# Fitting a nanobody to barstar, swap by swap

A leucine on one of barstar's helices sat in the middle of the site explored here, with side chains from all three of a nanobody's binding loops gathered around it. Barstar is a bacterial inhibitor of barnase. Every structure and binding outcome below was computed, and none was measured.

Target sequence: MGLYLCVFDDGDELEGVEVGSYADFGFFRDSVTELLEGGKTGDKYPTLILHSDCDGEWTLAECERLKGELEDISAKFRDLPAIQYQSDWQRHVAHFLGLKPTCLYDSFIDVDGEPVLERLSRLCSVAIQSGQSIVFQ

Starting nanobody: EVKLVESGGGLVQPGGSLRLSCAASGSGVLIAYMGWYRQTPGKQRDLVADISFLGSTNYGDSVKGRFTISRDNTKNTVYLQMNSLKPEDTAVYYCYGRDLRRVEYWGQGTQVTVSS

The two are predicted to dock like this:
Amino acid sequence: MGLYLCVFDDGDELEGVEVGSYADFGFFRDSVTELLEGGKTGDKYPTLILHSDCDGEWTLAECERLKGELEDISAKFRDLPAIQYQSDWQRHVAHFLGLKPTCLYDSFIDVDGEPVLERLSRLCSVAIQSGQSIVFQ
Amino acid sequence: EVKLVESGGGLVQPGGSLRLSCAASGSGVLIAYMGWYRQTPGKQRDLVADISFLGSTNYGDSVKGRFTISRDNTKNTVYLQMNSLKPEDTAVYYCYGRDLRRVEYWGQGTQVTVSS
Repeated sequence: MGLYLCVFDDGDELEGVEVGSYADFGFFRDSVTELLEGGKTGDKYPTLILHSDCDGEWTLAECERLKGELEDISAKFRDLPAIQYQSDWQRHVAHFLGLKPTCLYDSFIDVDGEPVLERLSRLCSVAIQSGQSIVFQ
Repeated sequence: EVKLVESGGGLVQPGGSLRLSCAASGSGVLIAYMGWYRQTPGKQRDLVADISFLGSTNYGDSVKGRFTISRDNTKNTVYLQMNSLKPEDTAVYYCYGRDLRRVEYWGQGTQVTVSS
């Protein structure tokens, strides 16, 4: 069972990202809290961190804030050392595609092997451009 | 496997200074919190100082103003500058670390002795 985030327009999927398990997304968010918020959950990035996986969506207004949060996180994670992929499926995807993390930014990948931060930022951009929300599937 | 390696302990006179270092070794792991604890025989380990990844510090009351903790995140290394040392600072000093998965690591300890 995996976490899938998408943007729809009249029933058509404009963009989607399968992050991995809820536990994989949890570890990504926990890493942001520990490294960039000093363990103060949601102190700097409340839209990303305090939003429940079960809330069903990030609204258009939330996507505006989330995009800014993701840009700041991305800049900071690019300057931090890589960590190894944490789950067996991530290591499998990385092996199949020949991926090796170069910094913390690309140490968190989705099921396609793309950085989660890049995919979520793109998803926010699509939501904003289309006037739509990001839906949790 | 992550290992914490301390250095810089030794014998020093009262009023003197020492600098402790602790390097975390191990590929592919980040240590979110690092710090120092100390223990005298027959007592529990007491917090000396800790430091978050962003540099936020916390000090035990008995060392505040005399000790300074710092870290170098590119080297996964924490330092403890100990000034104005007193005989009551005599203890084994242990490096402490906690990684992103909340796994805790302890060093082997380094002896600091403050005596004339």

Residues are numbered sequentially along each chain, without an antibody numbering scheme.

That leucine was barstar's Leu35, and the nanobody met it with Leu30 in CDR1, Phe53 and Leu54 in CDR2, and Leu100 in CDR3. The backbone of the binder's Gly28 hydrogen-bonded to that of barstar's Gln84, while Arg101 lay against barstar's Phe27 and Arg102 formed a salt bridge with its Glu34. A script chose the swaps, always in the nanobody, and each step was built on the running best and compared with it.

## Step 1: L30N and Y33D

Swapping in L30N and Y33D, both in CDR1, sharply decreased predicted affinity. Leu30 had rested on barstar's Leu35, Pro81 and Ile83, whereas Tyr33 only grazed Glu34 and Gly38. The variant could not be placed reliably. A polar amide on a greasy patch and an acid near a glutamate are both plausible culprits. The starting design stayed.

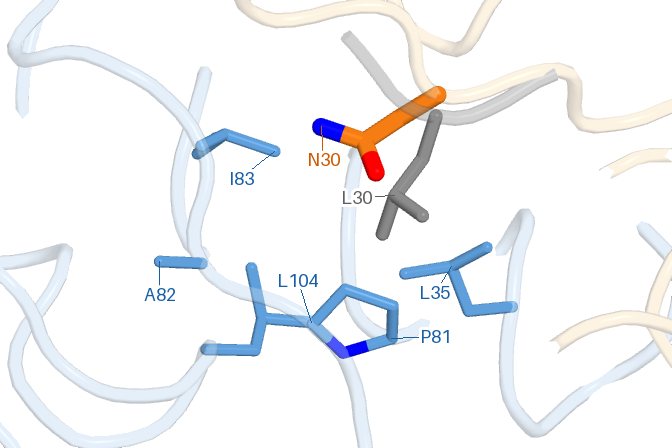
L30N, laid onto the earlier pose, near barstar's Leu35, Pro81 and Ile83, with the old side chain gray, the new one orange and target residues blue. Here and below, any dashes link polar atoms that lie close in one sampled model; the text follows the consensus of the predictions, so the two can differ.

## Step 2: L30I

L30I on its own was expected to help. Isoleucine kept the contacts with barstar's Leu35, Pro81 and Ile83 and also reached Leu104, while the binder's Tyr33 gained a hydrogen bond to Glu34. Isoleucine is as hydrophobic as leucine but branches closer to the backbone, a shape that apparently fitted this patch better. This became the running best.

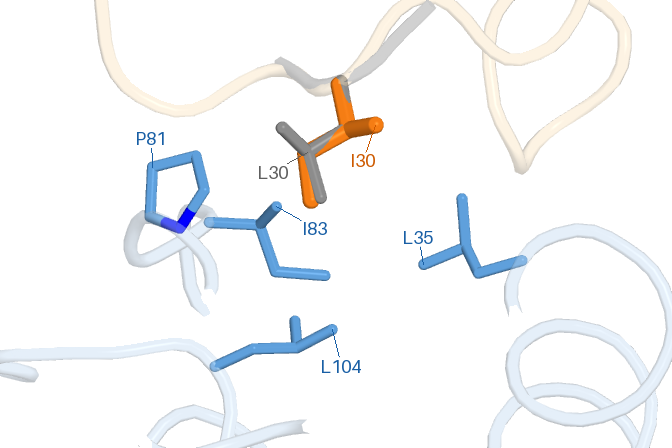
L30I among barstar's Leu35, Pro81, Ile83 and Leu104.

## Step 3: L54V and L100F

Predicted affinity fell steeply with L54V and L100F. Leu54 had covered barstar's Leu35 through Gly38, and Leu100 had sat against Phe27, Ser31 and Leu35. No trustworthy pose emerged afterward. Valine may have been too short, or phenylalanine too bulky against the helix, and both were dropped.

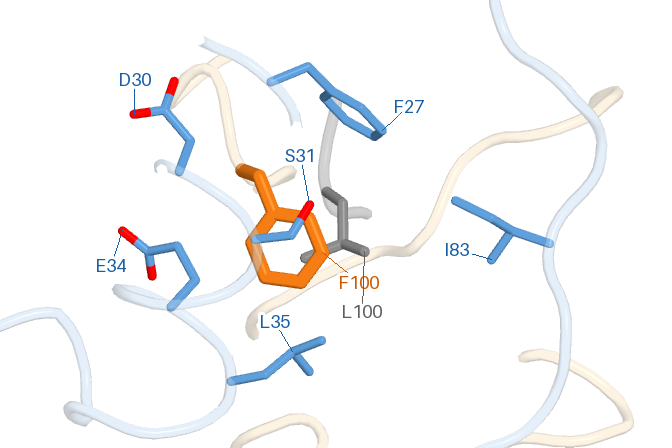
L100F beside barstar's Phe27, Ser31, Glu34 and Leu35.

## Step 4: F53Y and L54Y

A pair of CDR2 tyrosines, F53Y and L54Y, was expected to hurt. Tyr53 touched barstar's Leu35 and Leu80 as phenylalanine had, but Tyr54 held only Leu35 and Leu36, giving up Glu37 and Gly38. New salt bridges, from the binder's Arg98 to Glu34 and Arg102 to Asp30, did not rescue the design. The cost may have been the lost packing or a hydroxyl near leucines. Neither swap was kept.

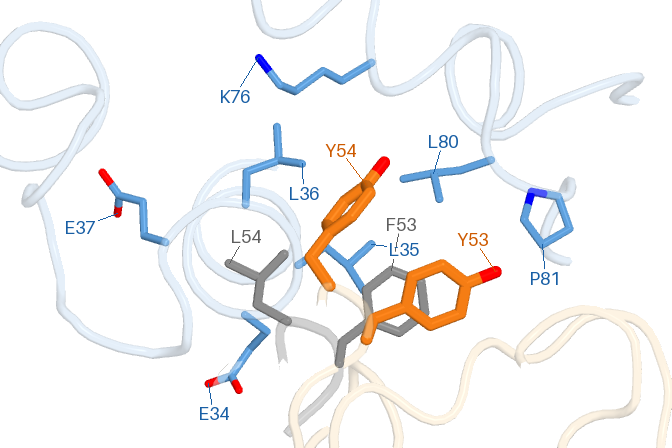
F53Y and L54Y near barstar's Leu35, Leu36, Glu37 and Leu80.

## Step 5: S27L and F53I

Combining S27L with F53I brought a large decrease in predicted affinity. Ser27, in CDR1, had made no lasting contact, and leucine there merely brushed barstar's Gln84. Ile53 kept Leu80 but lost Leu35, and neighboring Leu54 came off Leu35 and Glu37. The binder's Tyr33 traded its hydrogen bond to Glu34 for bonds to the target's backbone. CDR2's weaker hold on Leu35 was a likely cause, though not an isolated one, and the pair was discarded.

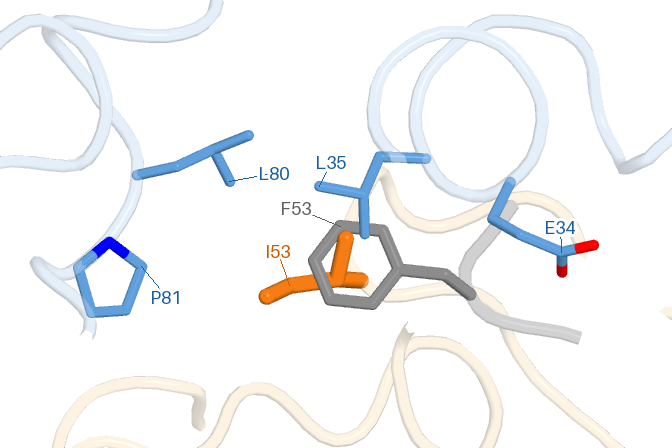
F53I with barstar's Leu35 and Leu80.

## Step 6: R101L

R101L, in CDR3, lowered predicted affinity. In the running best, Arg101 lay against barstar's Phe27 and Gln86 and hydrogen-bonded to the glutamine. Leucine retained only Phe27. Its side chain cannot form hydrogen bonds, which probably explains the decrease, and a new salt bridge from the binder's Arg98 to Glu34 did not compensate. Arginine stayed.

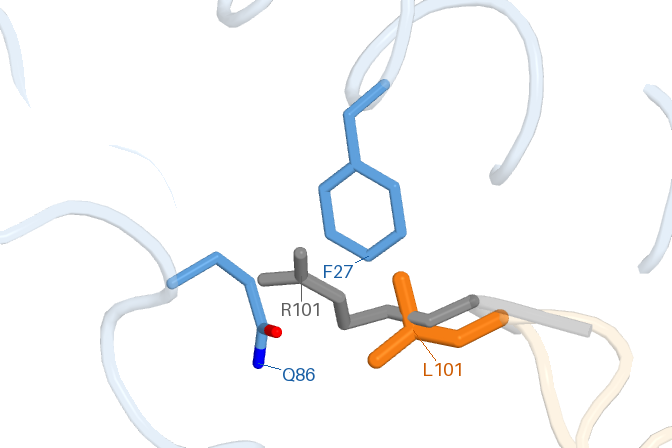
R101L next to barstar's Phe27 and Gln86.

## Step 7: Y33N and F53P

Together, Y33N and F53P were expected to hurt. Asn33 lost the tyrosine's hydrogen bond to barstar's Glu34, and Pro53 touched Leu35 but not Leu80, which the binder's Leu54 picked up. In CDR1, Gly28 lost its backbone bond to Gln84, and Ile30 left Leu35 and Pro81. Removing both aromatic rings seems to have shifted how the nanobody sat. The running best was unchanged.

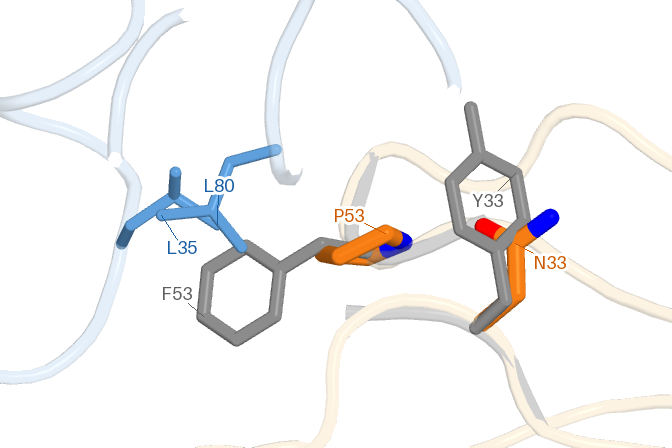
Y33N and F53P, with the old binder laid onto the new pose, shown with barstar's Leu35 and Leu80.

## Step 8: A32N

A32N left predicted affinity about where it was. This CDR1 alanine had only skimmed barstar's Glu34, and asparagine formed a hydrogen bond to it. Polar groups give up bonds to water in order to pair, so the exchange may have roughly broken even. Alanine was retained.

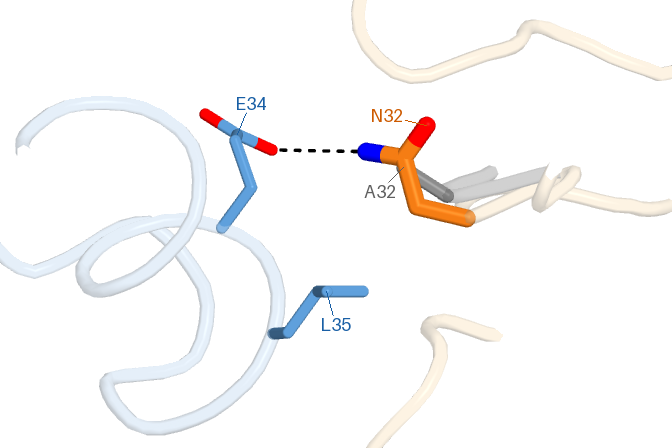
A32N beside barstar's Glu34 and Leu35.

## Step 9: G28L and R101S

With G28L and R101S, predicted affinity increased. Leu28 preserved the backbone hydrogen bond to barstar's Gln84 and added a side chain lying along Ala82, Ile83 and Gln84. Ser101 gave up arginine's packing on Phe27 and Gln86 but still hydrogen-bonded to Gln86, and the binder's Leu100 now reached Ile83. Extra nonpolar cover on that target loop was a plausible source of the gain, although this step could not separate the swaps. Both entered the running best.

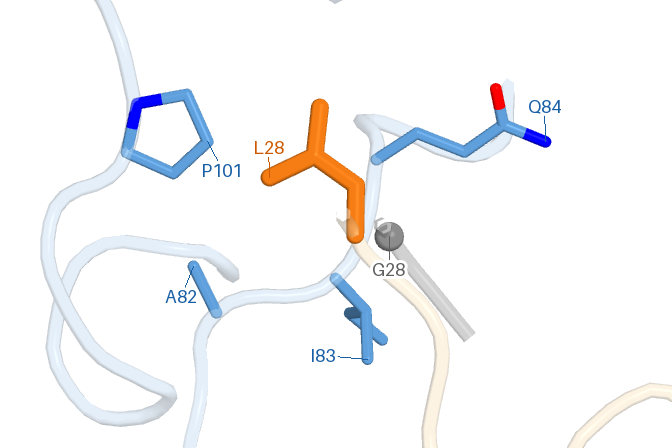
G28L along barstar's Ala82, Ile83 and Gln84.

## Step 10: R102F

The CDR3 swap R102F was expected to hurt. By now Arg102 had no persistent contact with barstar, and phenylalanine found none either, so the contacts do not explain the result. Losing a positive charge near the target's Glu34 is one possibility. Arginine was kept.

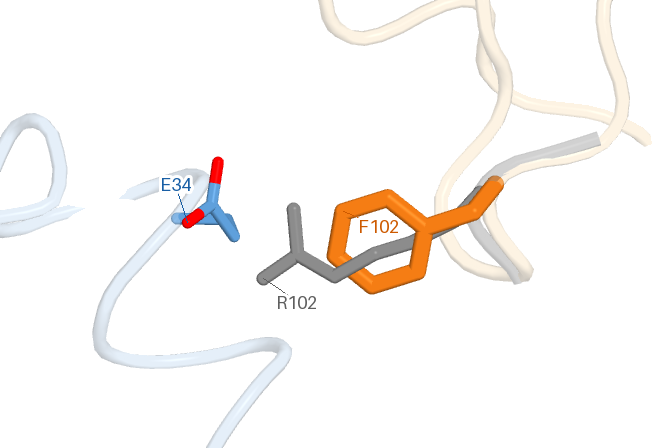
R102F and barstar's Glu34.

## Step 11: L54D

L54D made little difference to predicted affinity. Leucine had spanned barstar's Leu35, Leu36, Glu37 and Gly38, while aspartate touched only Gly38. That so much packing could go unmissed suggests it contributed less than its extent implied. With nothing gained, Leu54 remained.

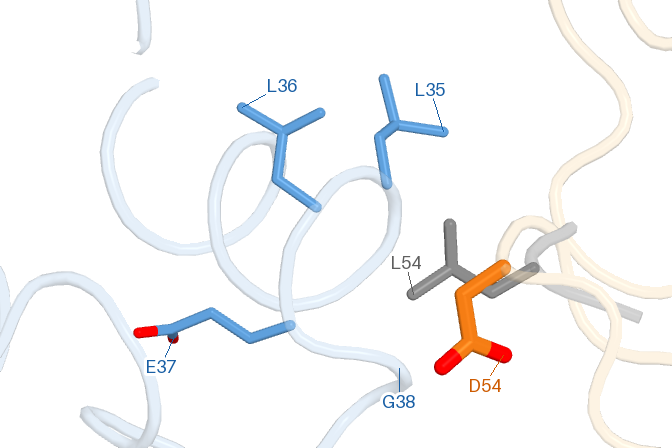
L54D by barstar's Leu35, Leu36, Glu37 and Gly38.

## Step 12: I30G and F53W

The pairing of I30G and F53W was expected to hurt badly. Ile30 had covered barstar's Leu35, Pro81, Ile83 and Leu104, and Phe53 had bridged Leu35 and Leu80. The variant's position on the target was too uncertain to read contacts from. Glycine would leave the first patch bare, and tryptophan might crowd the second. Neither went forward.

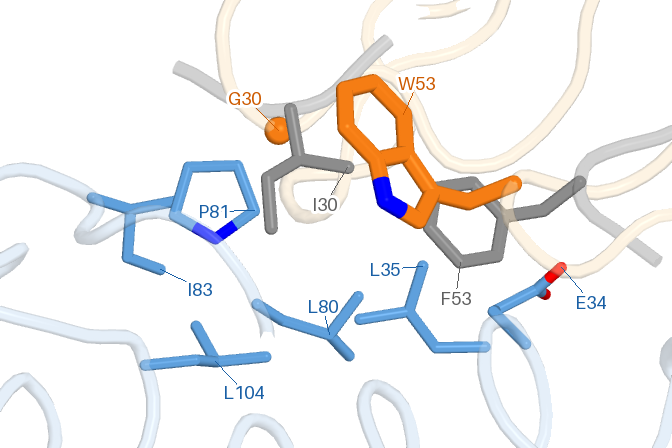
I30G and F53W with barstar's Leu35, Leu80, Pro81, Ile83 and Leu104.

## Step 13: S52N

Predicted affinity rose with S52N in CDR2. Serine had no regular contact with the target, and asparagine just reached barstar's Gly38, while the binder's Leu54 lost its contact with Leu35. These small changes do not account for the gain, though asparagine may have influenced the loop's shape. It joined the running best.

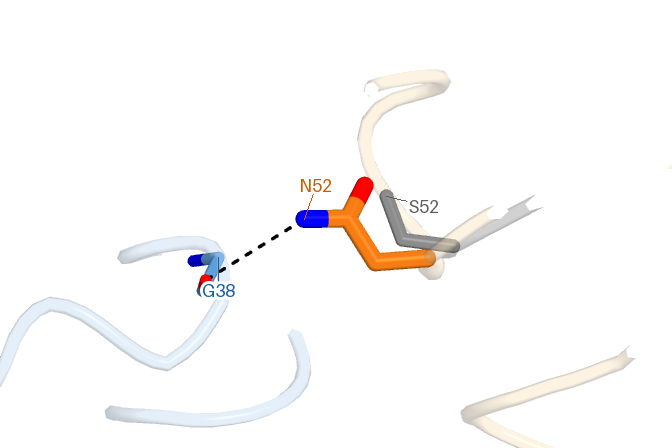
S52N near barstar's Gly38.

## Step 14: N52G and F53W

N52G with F53W was expected neither to help nor to hurt. Gly52 lost the faint touch on barstar's Gly38, and Trp53 lay on Leu35 and Leu80 just as phenylalanine had. The binder's Tyr33 hydrogen-bonded to Glu34, and Leu54 regained Leu35 while leaving Gly38. Tryptophan could evidently fit, at least beside glycine, which points to I30G as the likelier problem in step 12. The running best stood.

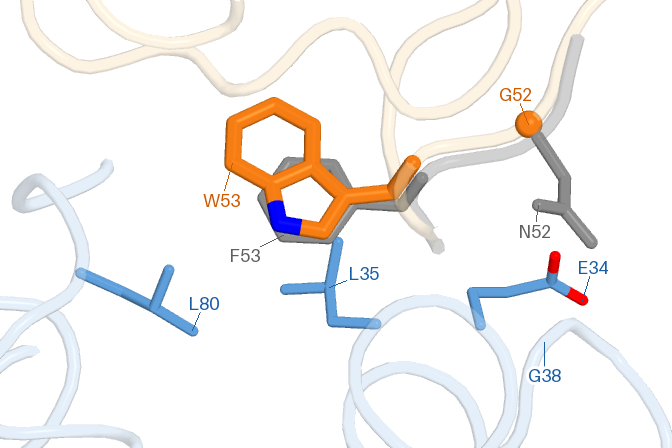
N52G and F53W with barstar's Leu35, Gly38 and Leu80.

## Step 15: S101R

Restoring arginine with S101R left predicted affinity essentially level. Both residues hydrogen-bonded to barstar's Gln86, and arginine's added packing on Phe27 and Gln86 brought no clear benefit. This suggests that G28L drove the gain in step 9, and that the hydrogen bond was what leucine lacked in step 6. Serine stayed.

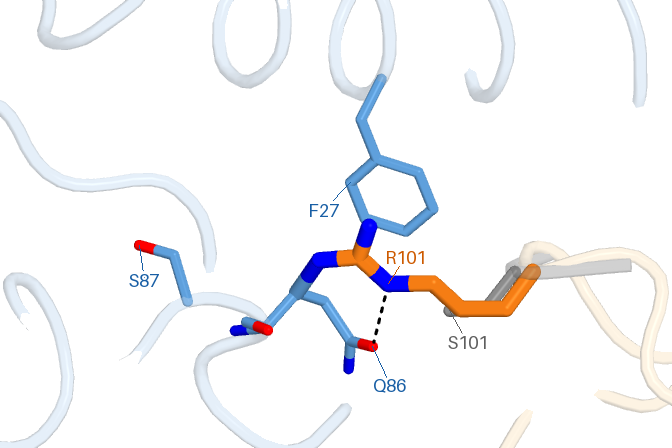
S101R beside barstar's Phe27 and Gln86.

## Step 16: V29Y

Predicted affinity hardly moved with V29Y in CDR1. Valine and tyrosine alike only grazed barstar's Ala82 and Ile83, so the larger ring probably had little target surface to cover. Valine was left in place.

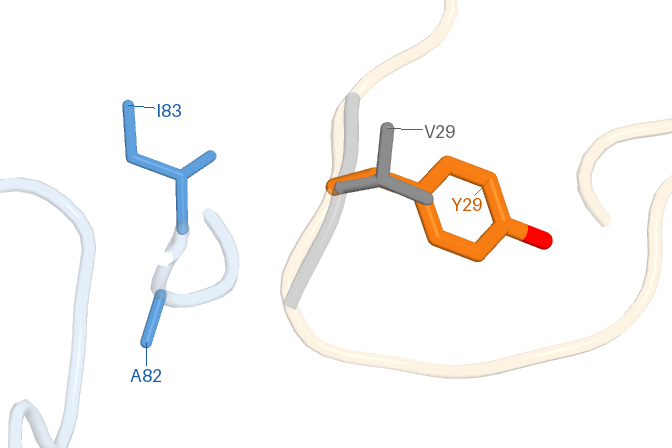
V29Y near barstar's Ala82 and Ile83.

## What this target wants

The best design overall came from step 13 and carried G28L, L30I, S52N and R101S. Its modelled interface was confident, and its predicted affinity was far higher than the starting nanobody's.

Final nanobody: EVKLVESGGGLVQPGGSLRLSCAASGSLVIIAYMGWYRQTPGKQRDLVADINFLGSTNYGDSVKGRFTISRDNTKNTVYLQMNSLKPEDTAVYYCYGRDLSRVEYWGQGTQVTVSS

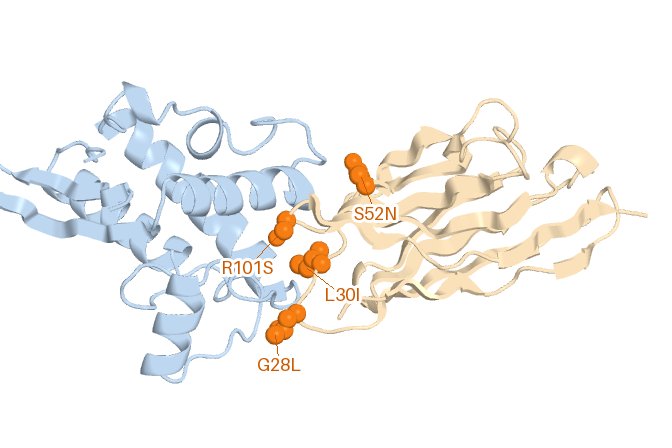
The final complex, with barstar pale blue, the nanobody pale orange and side chains that differ from the start as orange spheres.

The predictions favored hydrophobic cover over barstar's Leu35 and the loop from Leu80 to Gln84. In the binder, that meant isoleucine at 30, leucine at 28 with its backbone bond to Gln84 intact, and an aromatic ring at 53 spanning Leu35 and Leu80. Leu100 completed the cover from Phe27 to Ile83, although it was never changed alone. Position 101 did best with a hydrogen-bond partner for Gln86, either serine or arginine. Asparagine beat serine at 52 and arginine beat phenylalanine at 102, for unclear reasons, while positions 29, 32 and 54 each tolerated a quite different side chain.

The predictions argued against leucine at 101 and phenylalanine at 102. They also cautioned against a polar or absent side chain at 30, losing the ring at 33 or 53, and phenylalanine at 100, though those were tried only in pairs. New polar contacts with barstar's Glu34 were no guarantee of progress, and the predictions more clearly favored well-fitted nonpolar packing from CDR1.